# Fitting a helical minibinder to an hxlR-type protein from Lentzea

A binder at this site had to cover an extended hydrophobic surface of leucines, a cysteine and a tryptophan while accommodating the charged side chains and loop backbone at its borders. The target was an HTH hxlR-type domain-containing protein from Lentzea, and the binder was a helical protein of 92 residues. Every structure and every effect on binding described here was predicted by computation, not measured.

Target sequence: MTSLPYRIGDKWTAHVLRALHHDRRRFTELRAEIPVVTPKVLTETLRAMEREGTVTRTEYDENPPRVEYELTEQGHKLLGLLDLCCDWARENLVET

Starting binder sequence: PSPREVLMKFKSVASMVVRFISDPELAGMALRFLIELMKKWASSKGLVSLEEADRFLDRLSDAVQKYKDGKISRDEMKKILEELMRDLKKYQ

In the starting model, binder helix 1 ran from target Trp88 and Leu93 past Ile8 to Glu52, while helix 2 followed the target helix bearing Gln74, Lys77, Leu81, Leu84 and Trp88. Each design was made from the current lead, the best-scoring sequence up to that point, and compared with it.

## The face of helix 1

The first design put glutamate in place of Arg4 and methionine in place of Phe10, and it scored far below the starting binder. Arg4 had rested against target Leu93, and Phe10 had grazed target Leu81 and Cys85. The variant could not be placed reliably on the target. Either the charge reversal or the loss of an aromatic ring that supported the binder's fold could have been responsible.

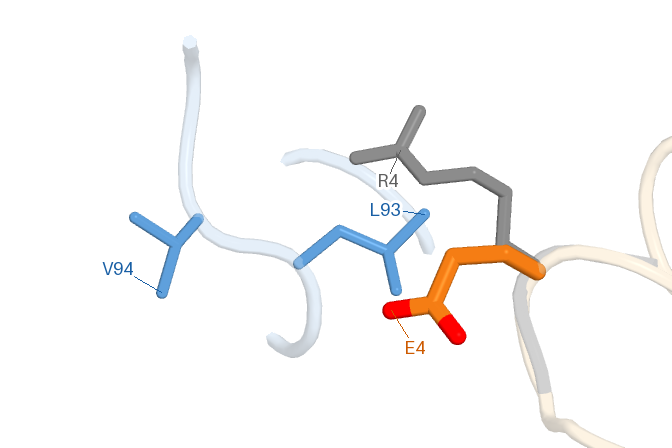
Glutamate in place of Arg4, superimposed on the earlier pose near target Leu93 and Val94, with the old side chain gray, the new one orange and target residues blue. These views use one predicted model apiece and draw its polar contacts as dashes; a bond that most other predictions lack is treated as absent in the text.

With leucine in place of Ala14 and isoleucine in place of Val18, predicted binding was greatly reduced. Ala14 had lain against target Ile8, and Val18 against target Glu52 and Thr54. Both mutations added bulk where the surfaces already met, so crowding was a plausible cause, although no dependable complex emerged to show it.

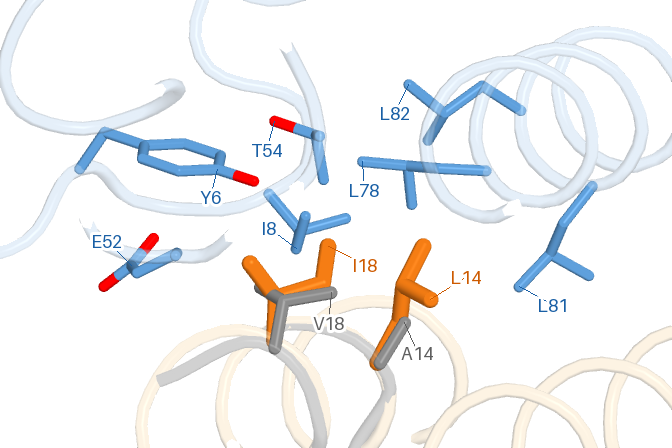
Leucine in place of Ala14 and isoleucine in place of Val18, overlaid on the earlier pose among target residues including Ile8, Glu52 and Thr54.

## The ends of helix 2 and the surroundings of target Trp88

A design carrying glutamine in place of Ala27 and leucine in place of Trp41 was far superior by the score and became the current lead. Ala27 had only brushed target Gln74, whereas glutamine lay against it and reached the backbone of target Glu52 with a hydrogen bond. At the other end of helix 2, Leu41 kept the contact with target Trp88. Binder Leu50 now met that ring too, while binder Met38 lost contact with target Leu81. The added hydrogen bond and a less crowded fit around the ring may both have helped, but their contributions were not separated.

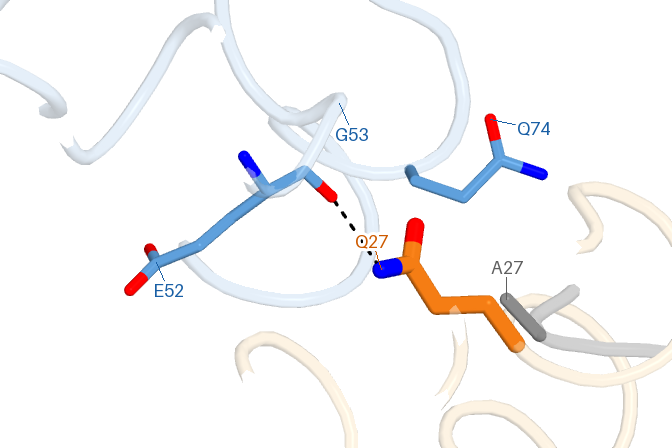
Glutamine in place of Ala27, with target Glu52, Gly53 and Gln74.

Tryptophan in place of Leu50 made the binder much less likely to bind, by the model. Leu50 had reached target Trp88 from helix 3, and after the mutation the binding geometry was uncertain. This single change suggested that the space beside the target's ring suited a leucine but could not take a second indole.

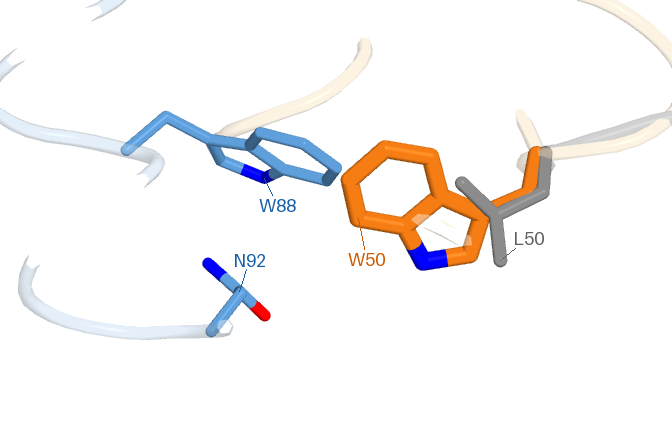
Tryptophan in place of Leu50, set onto the earlier pose beside target Trp88 and Asn92.

Leucine in place of Ala14, combined with methionine in place of Lys39, scored far below the current lead. In that lead, Ala14 made only glancing contact with target Leu78 and Leu81, and Lys39 leaned on target Leu84. The variant gave no trustworthy arrangement. Leu14 had now appeared in two poorly scoring designs, which cast suspicion on it without clearing Met39.

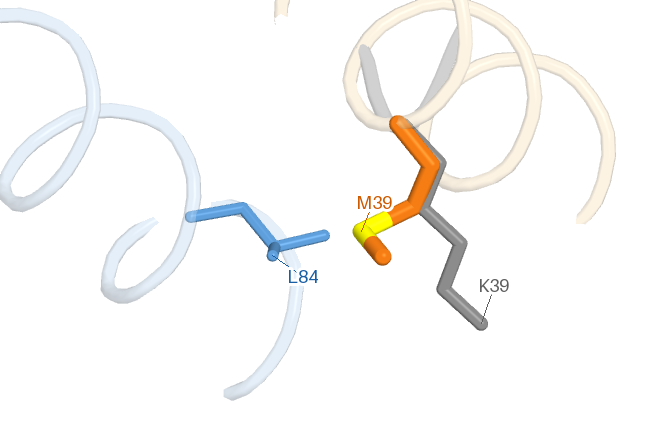
Methionine in place of Lys39, superimposed on the earlier pose next to target Leu84.

Serine in place of Pro3 together with lysine in place of Leu41 sharply reduced predicted binding. Both positions touched target Trp88 before and after, so the contacts alone did not explain the drop. Surrounding an indole with more polar side chains may have weakened hydrophobic packing, and the proline may also have steadied the start of helix 1.

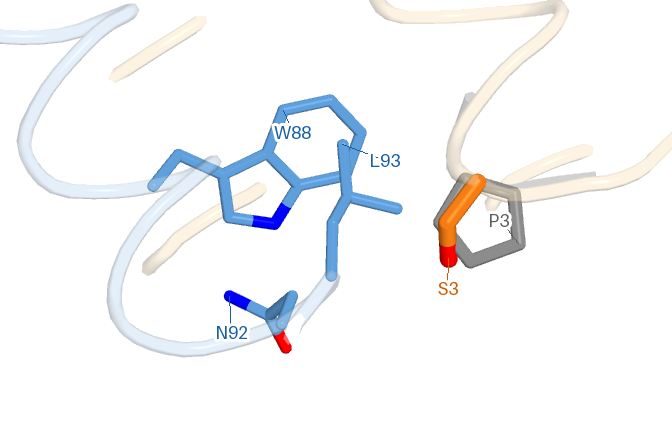
Serine in place of Pro3, with target Trp88, Asn92 and Leu93.

The design with tyrosine in place of Leu41 and leucine in place of Ala42 was far inferior by the score. Leu41 had sat against target Trp88, with Ala42 at the fringe of the same ring. The new contacts could not be assigned with confidence, but enlarging two adjacent side chains may have held the end of helix 2 away from the target.

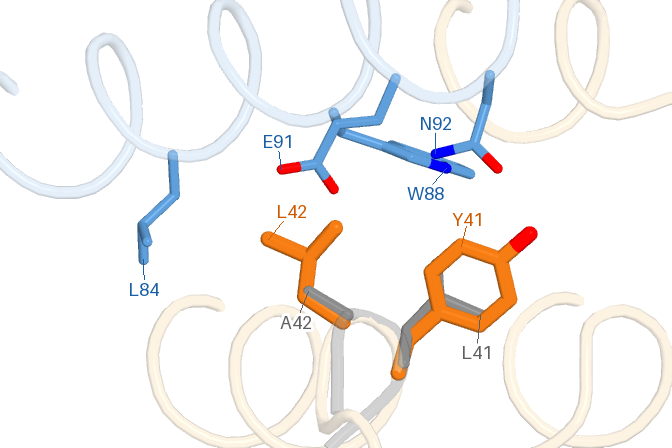
Tyrosine in place of Leu41 and leucine in place of Ala42, with target Leu84, Trp88, Glu91 and Asn92.

## Helix 2 and the polar border at target Gln74 and Lys77

Predicted binding was greatly reduced by leucine in place of Gln27 and glutamine in place of Gly28. Gln27 had contacted target Gln74 and hydrogen-bonded to the backbone of target Glu52, while Gly28 had skimmed target Gln74 and Lys77. No reliable complex was obtained. A leucine side chain cannot donate that hydrogen bond, and a side chain at position 28 may have lacked room; either could account for the result.

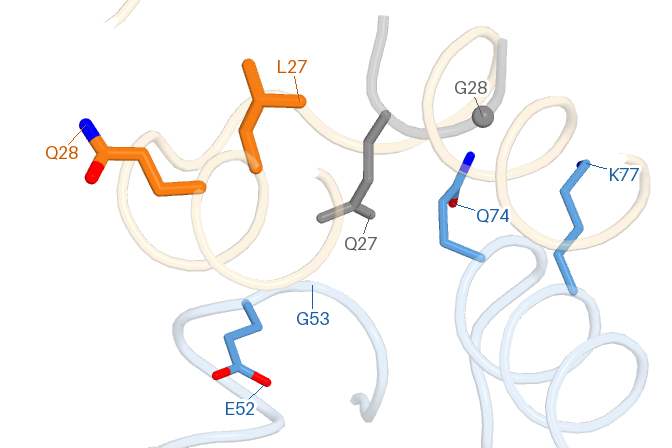
Leucine in place of Gln27 and glutamine in place of Gly28, overlaid on the earlier pose with target Glu52, Gly53, Gln74 and Lys77.

Aspartate in place of Arg32 scored above the current lead and was carried forward with Gln27 and Leu41. The arginine had scarcely reached target Lys77, a residue of the same charge. Aspartate settled against that lysine and formed a salt bridge, and binder Lys11 gained a contact with target Arg7. Exchanging a like charge for a complementary one was the simplest explanation for the improvement.

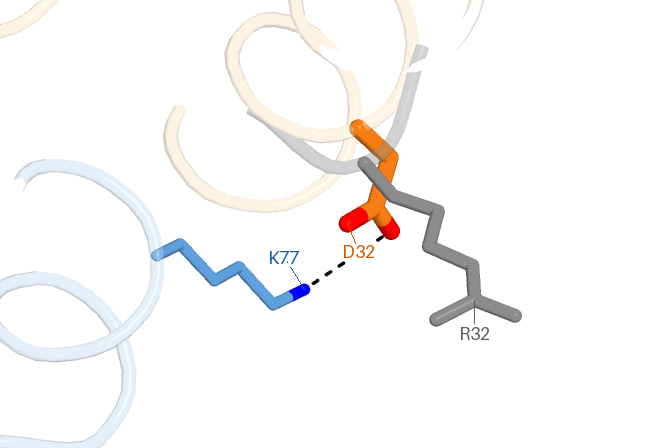
Aspartate in place of Arg32, with target Lys77.

Serine in place of Ala42 and tyrosine in place of binder Arg74 left predicted binding essentially unchanged, and neither was kept. Serine touched target Trp88 more lightly than alanine had in the current lead. Binder position 74, on helix 4, had no persistent contact with the target in either form. Close packing from position 42 therefore appeared dispensable.

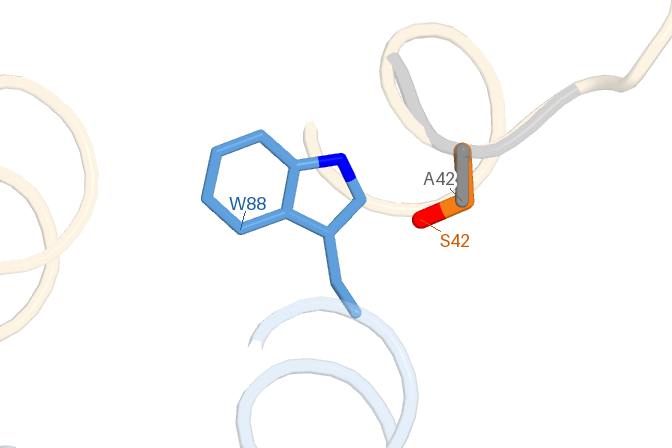
Serine in place of Ala42, with target Trp88.

With aspartate in place of Ala14 and tyrosine in place of Asp32, the design was less likely to bind, by the model. The binder also sat differently on the target. Position 14 left target Ile8 for marginal contact with target Arg18 and Leu82. Position 32 gave up its salt bridge to target Lys77, and the tyrosine lay against target Tyr6, Asp10 and Thr13, hydrogen-bonding to Asp10. A charge at a hydrophobic contact and the loss of an ion pair could each have disfavored the earlier orientation.

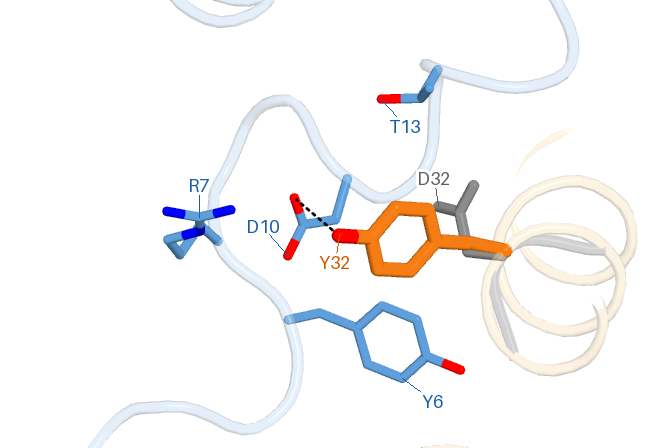
Tyrosine in place of Asp32, with the old binder superimposed on the new pose near target Tyr6, Arg7, Asp10 and Thr13.

Isoleucine in place of Pro24 scored about level with the current lead, which was retained. The backbone hydrogen bond from position 24 to target Gln74 gave way to a faint contact. Elsewhere, binder Phe10 gained contact with target Cys85, and binder Val18 lost contact with target Leu78. Either the hydrogen bond contributed little or these shifts offset one another.

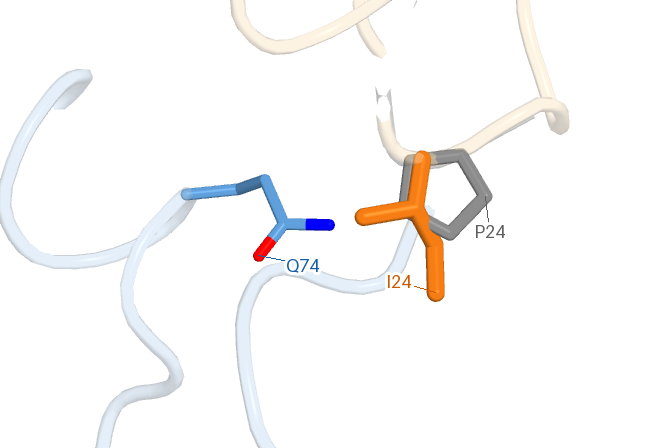
Isoleucine in place of Pro24, with target Gln74.

Lysine in place of Gln27 was about equivalent by the score and was not adopted. Like glutamine, it lay along target Gln74 and hydrogen-bonded to the backbone of target Glu52, although binder Lys11 lost its contacts with target Arg7 and Ile8. The shared features, a long side chain and a donor at its tip, seemed to matter more here than charge.

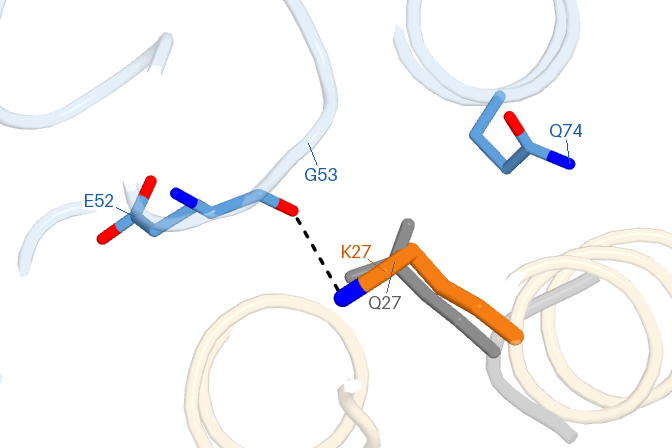
Lysine in place of Gln27, with target Glu52, Gly53 and Gln74.

Arginine in place of Leu31 produced a design that scored far below the current lead. Leu31 had nestled against target Gln74 and Lys77, and the model found no convincing placement for the variant. Although those target residues have polar tips, their methylene groups offer a nonpolar surface. Arginine probably fitted it poorly while also bringing positive charge close to the lysine.

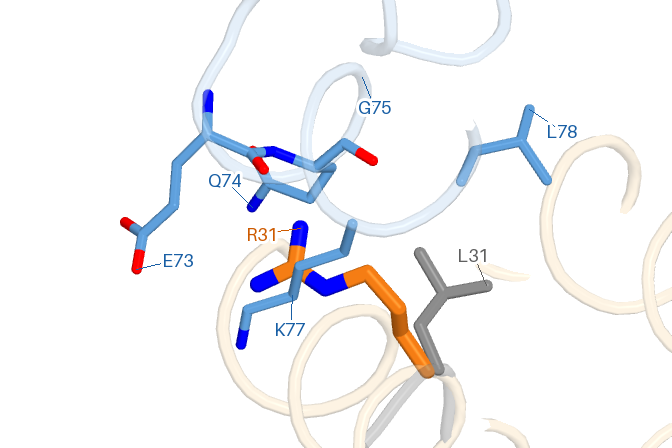
Arginine in place of Leu31, set onto the earlier pose among target residues including Gln74, Lys77 and Leu78.

## The surface from target Ile8 to Cys85 and Trp88

Methionine in place of Ala14 and phenylalanine in place of Ala42 left the binder much less likely to bind, by the model. Met14 kept the contact with target Ile8 and added Leu78, Leu81 and Leu82, while Phe42 kept target Trp88 and added Asp87 and Glu91. However, binder Lys11 lost contact with target Arg7, and binder Arg19 came close to that like-charged residue. The larger side chains may have shifted the binder unfavorably, so that more extensive contact did not mean a better fit.

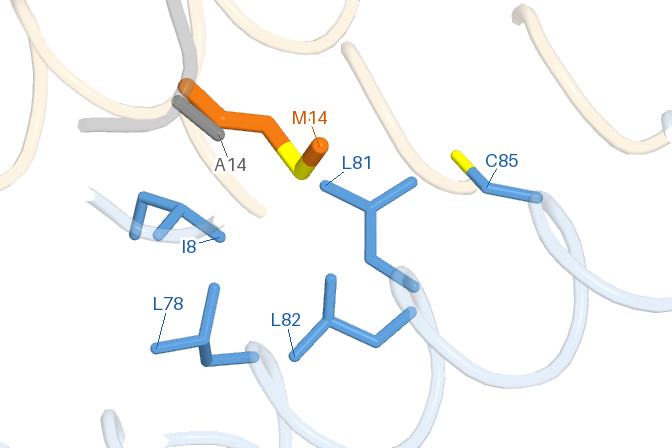
Methionine in place of Ala14, with target Ile8, Leu78, Leu81, Leu82 and Cys85.

With phenylalanine in place of Lys11 and glycine in place of Ala42, predicted binding was about unchanged, and the current lead stood. Lys11 had contacted target Tyr6, Arg7 and Ile8; the ring exchanged Arg7 for target Leu82 and Cys85. Gly42 hardly reached target Trp88. Binder Phe10 met target Cys85 and binder Ser15 hydrogen-bonded to the backbone of target Gly9, but binder Pro24 lost its bond to target Gln74. Gains and losses apparently balanced.

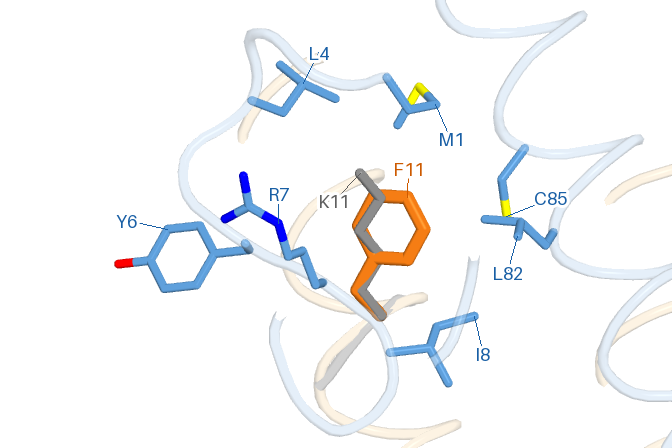
Phenylalanine in place of Lys11, with target residues including Tyr6, Arg7, Ile8, Leu82 and Cys85.

Tyrosine in place of Leu7 scored on a par with the current lead and was not carried forward. It preserved the leucine's contacts with target Cys85, Trp88 and Ala89 and extended to Leu93. Binder Arg4 gained a hydrogen bond to the backbone of target Val94 and binder Phe10 met target Cys85, while binder Lys11 parted from target Arg7. The site seemed to have room for a ring without rewarding it.

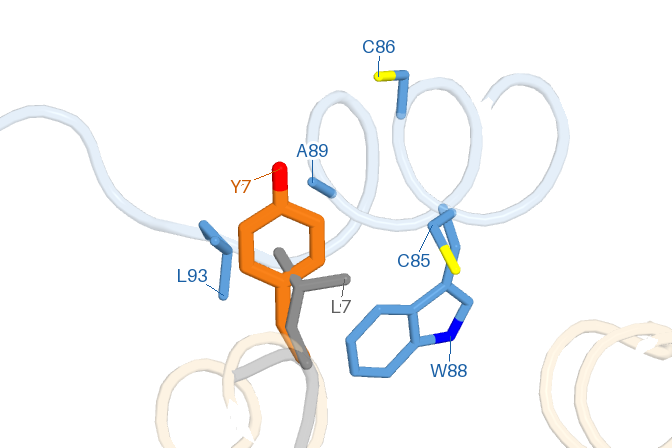
Tyrosine in place of Leu7, with target Cys85, Cys86, Trp88, Ala89 and Leu93.

## The interface as a whole

The best design overall contained glutamine in place of Ala27, aspartate in place of Arg32 and leucine in place of Trp41. It scored far above the starting binder, and its interface was predicted with confidence.

Final binder sequence: PSPREVLMKFKSVASMVVRFISDPELQGMALDFLIELMKKLASSKGLVSLEEADRFLDRLSDAVQKYKDGKISRDEMKKILEELMRDLKKYQ

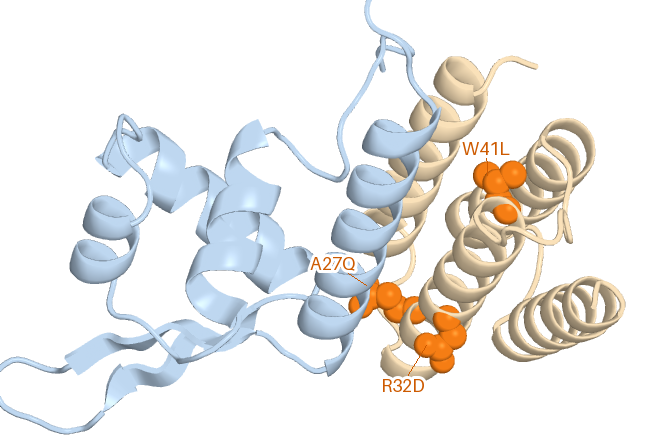
The whole final complex, with the target pale blue, the binder pale orange and the side chains that differ from the start as orange spheres.

The predictions favored a hydrophobic face built from side chains of modest size. Binder Pro3, Leu7, Met38, Leu41, Ala42 and Leu50 surrounded target Trp88, while binder Leu34 and Ile35 covered target Leu81. On helix 1, Lys11 and Ala14 met target Ile8, Val18 reached target Thr54 and Leu78, and Arg19 hydrogen-bonded to target Tyr6. Single mutations supported leucine at binder positions 31 and 50 and either leucine or tyrosine at position 7, whereas positions 34, 35 and 38 were never varied.

At the polar border, the predictions favored a long hydrogen-bond donor at binder position 27, either glutamine or lysine, directed at the backbone of target Glu52, and an aspartate at position 32 opposite target Lys77. They disfavored arginine at binder position 31 and tryptophan at position 50. On the less certain evidence of paired mutations, they also favored keeping alanine at position 14 and a small residue at position 42, and avoiding glutamate at position 4 or polar replacements at positions 3 and 41 beside the target's tryptophan.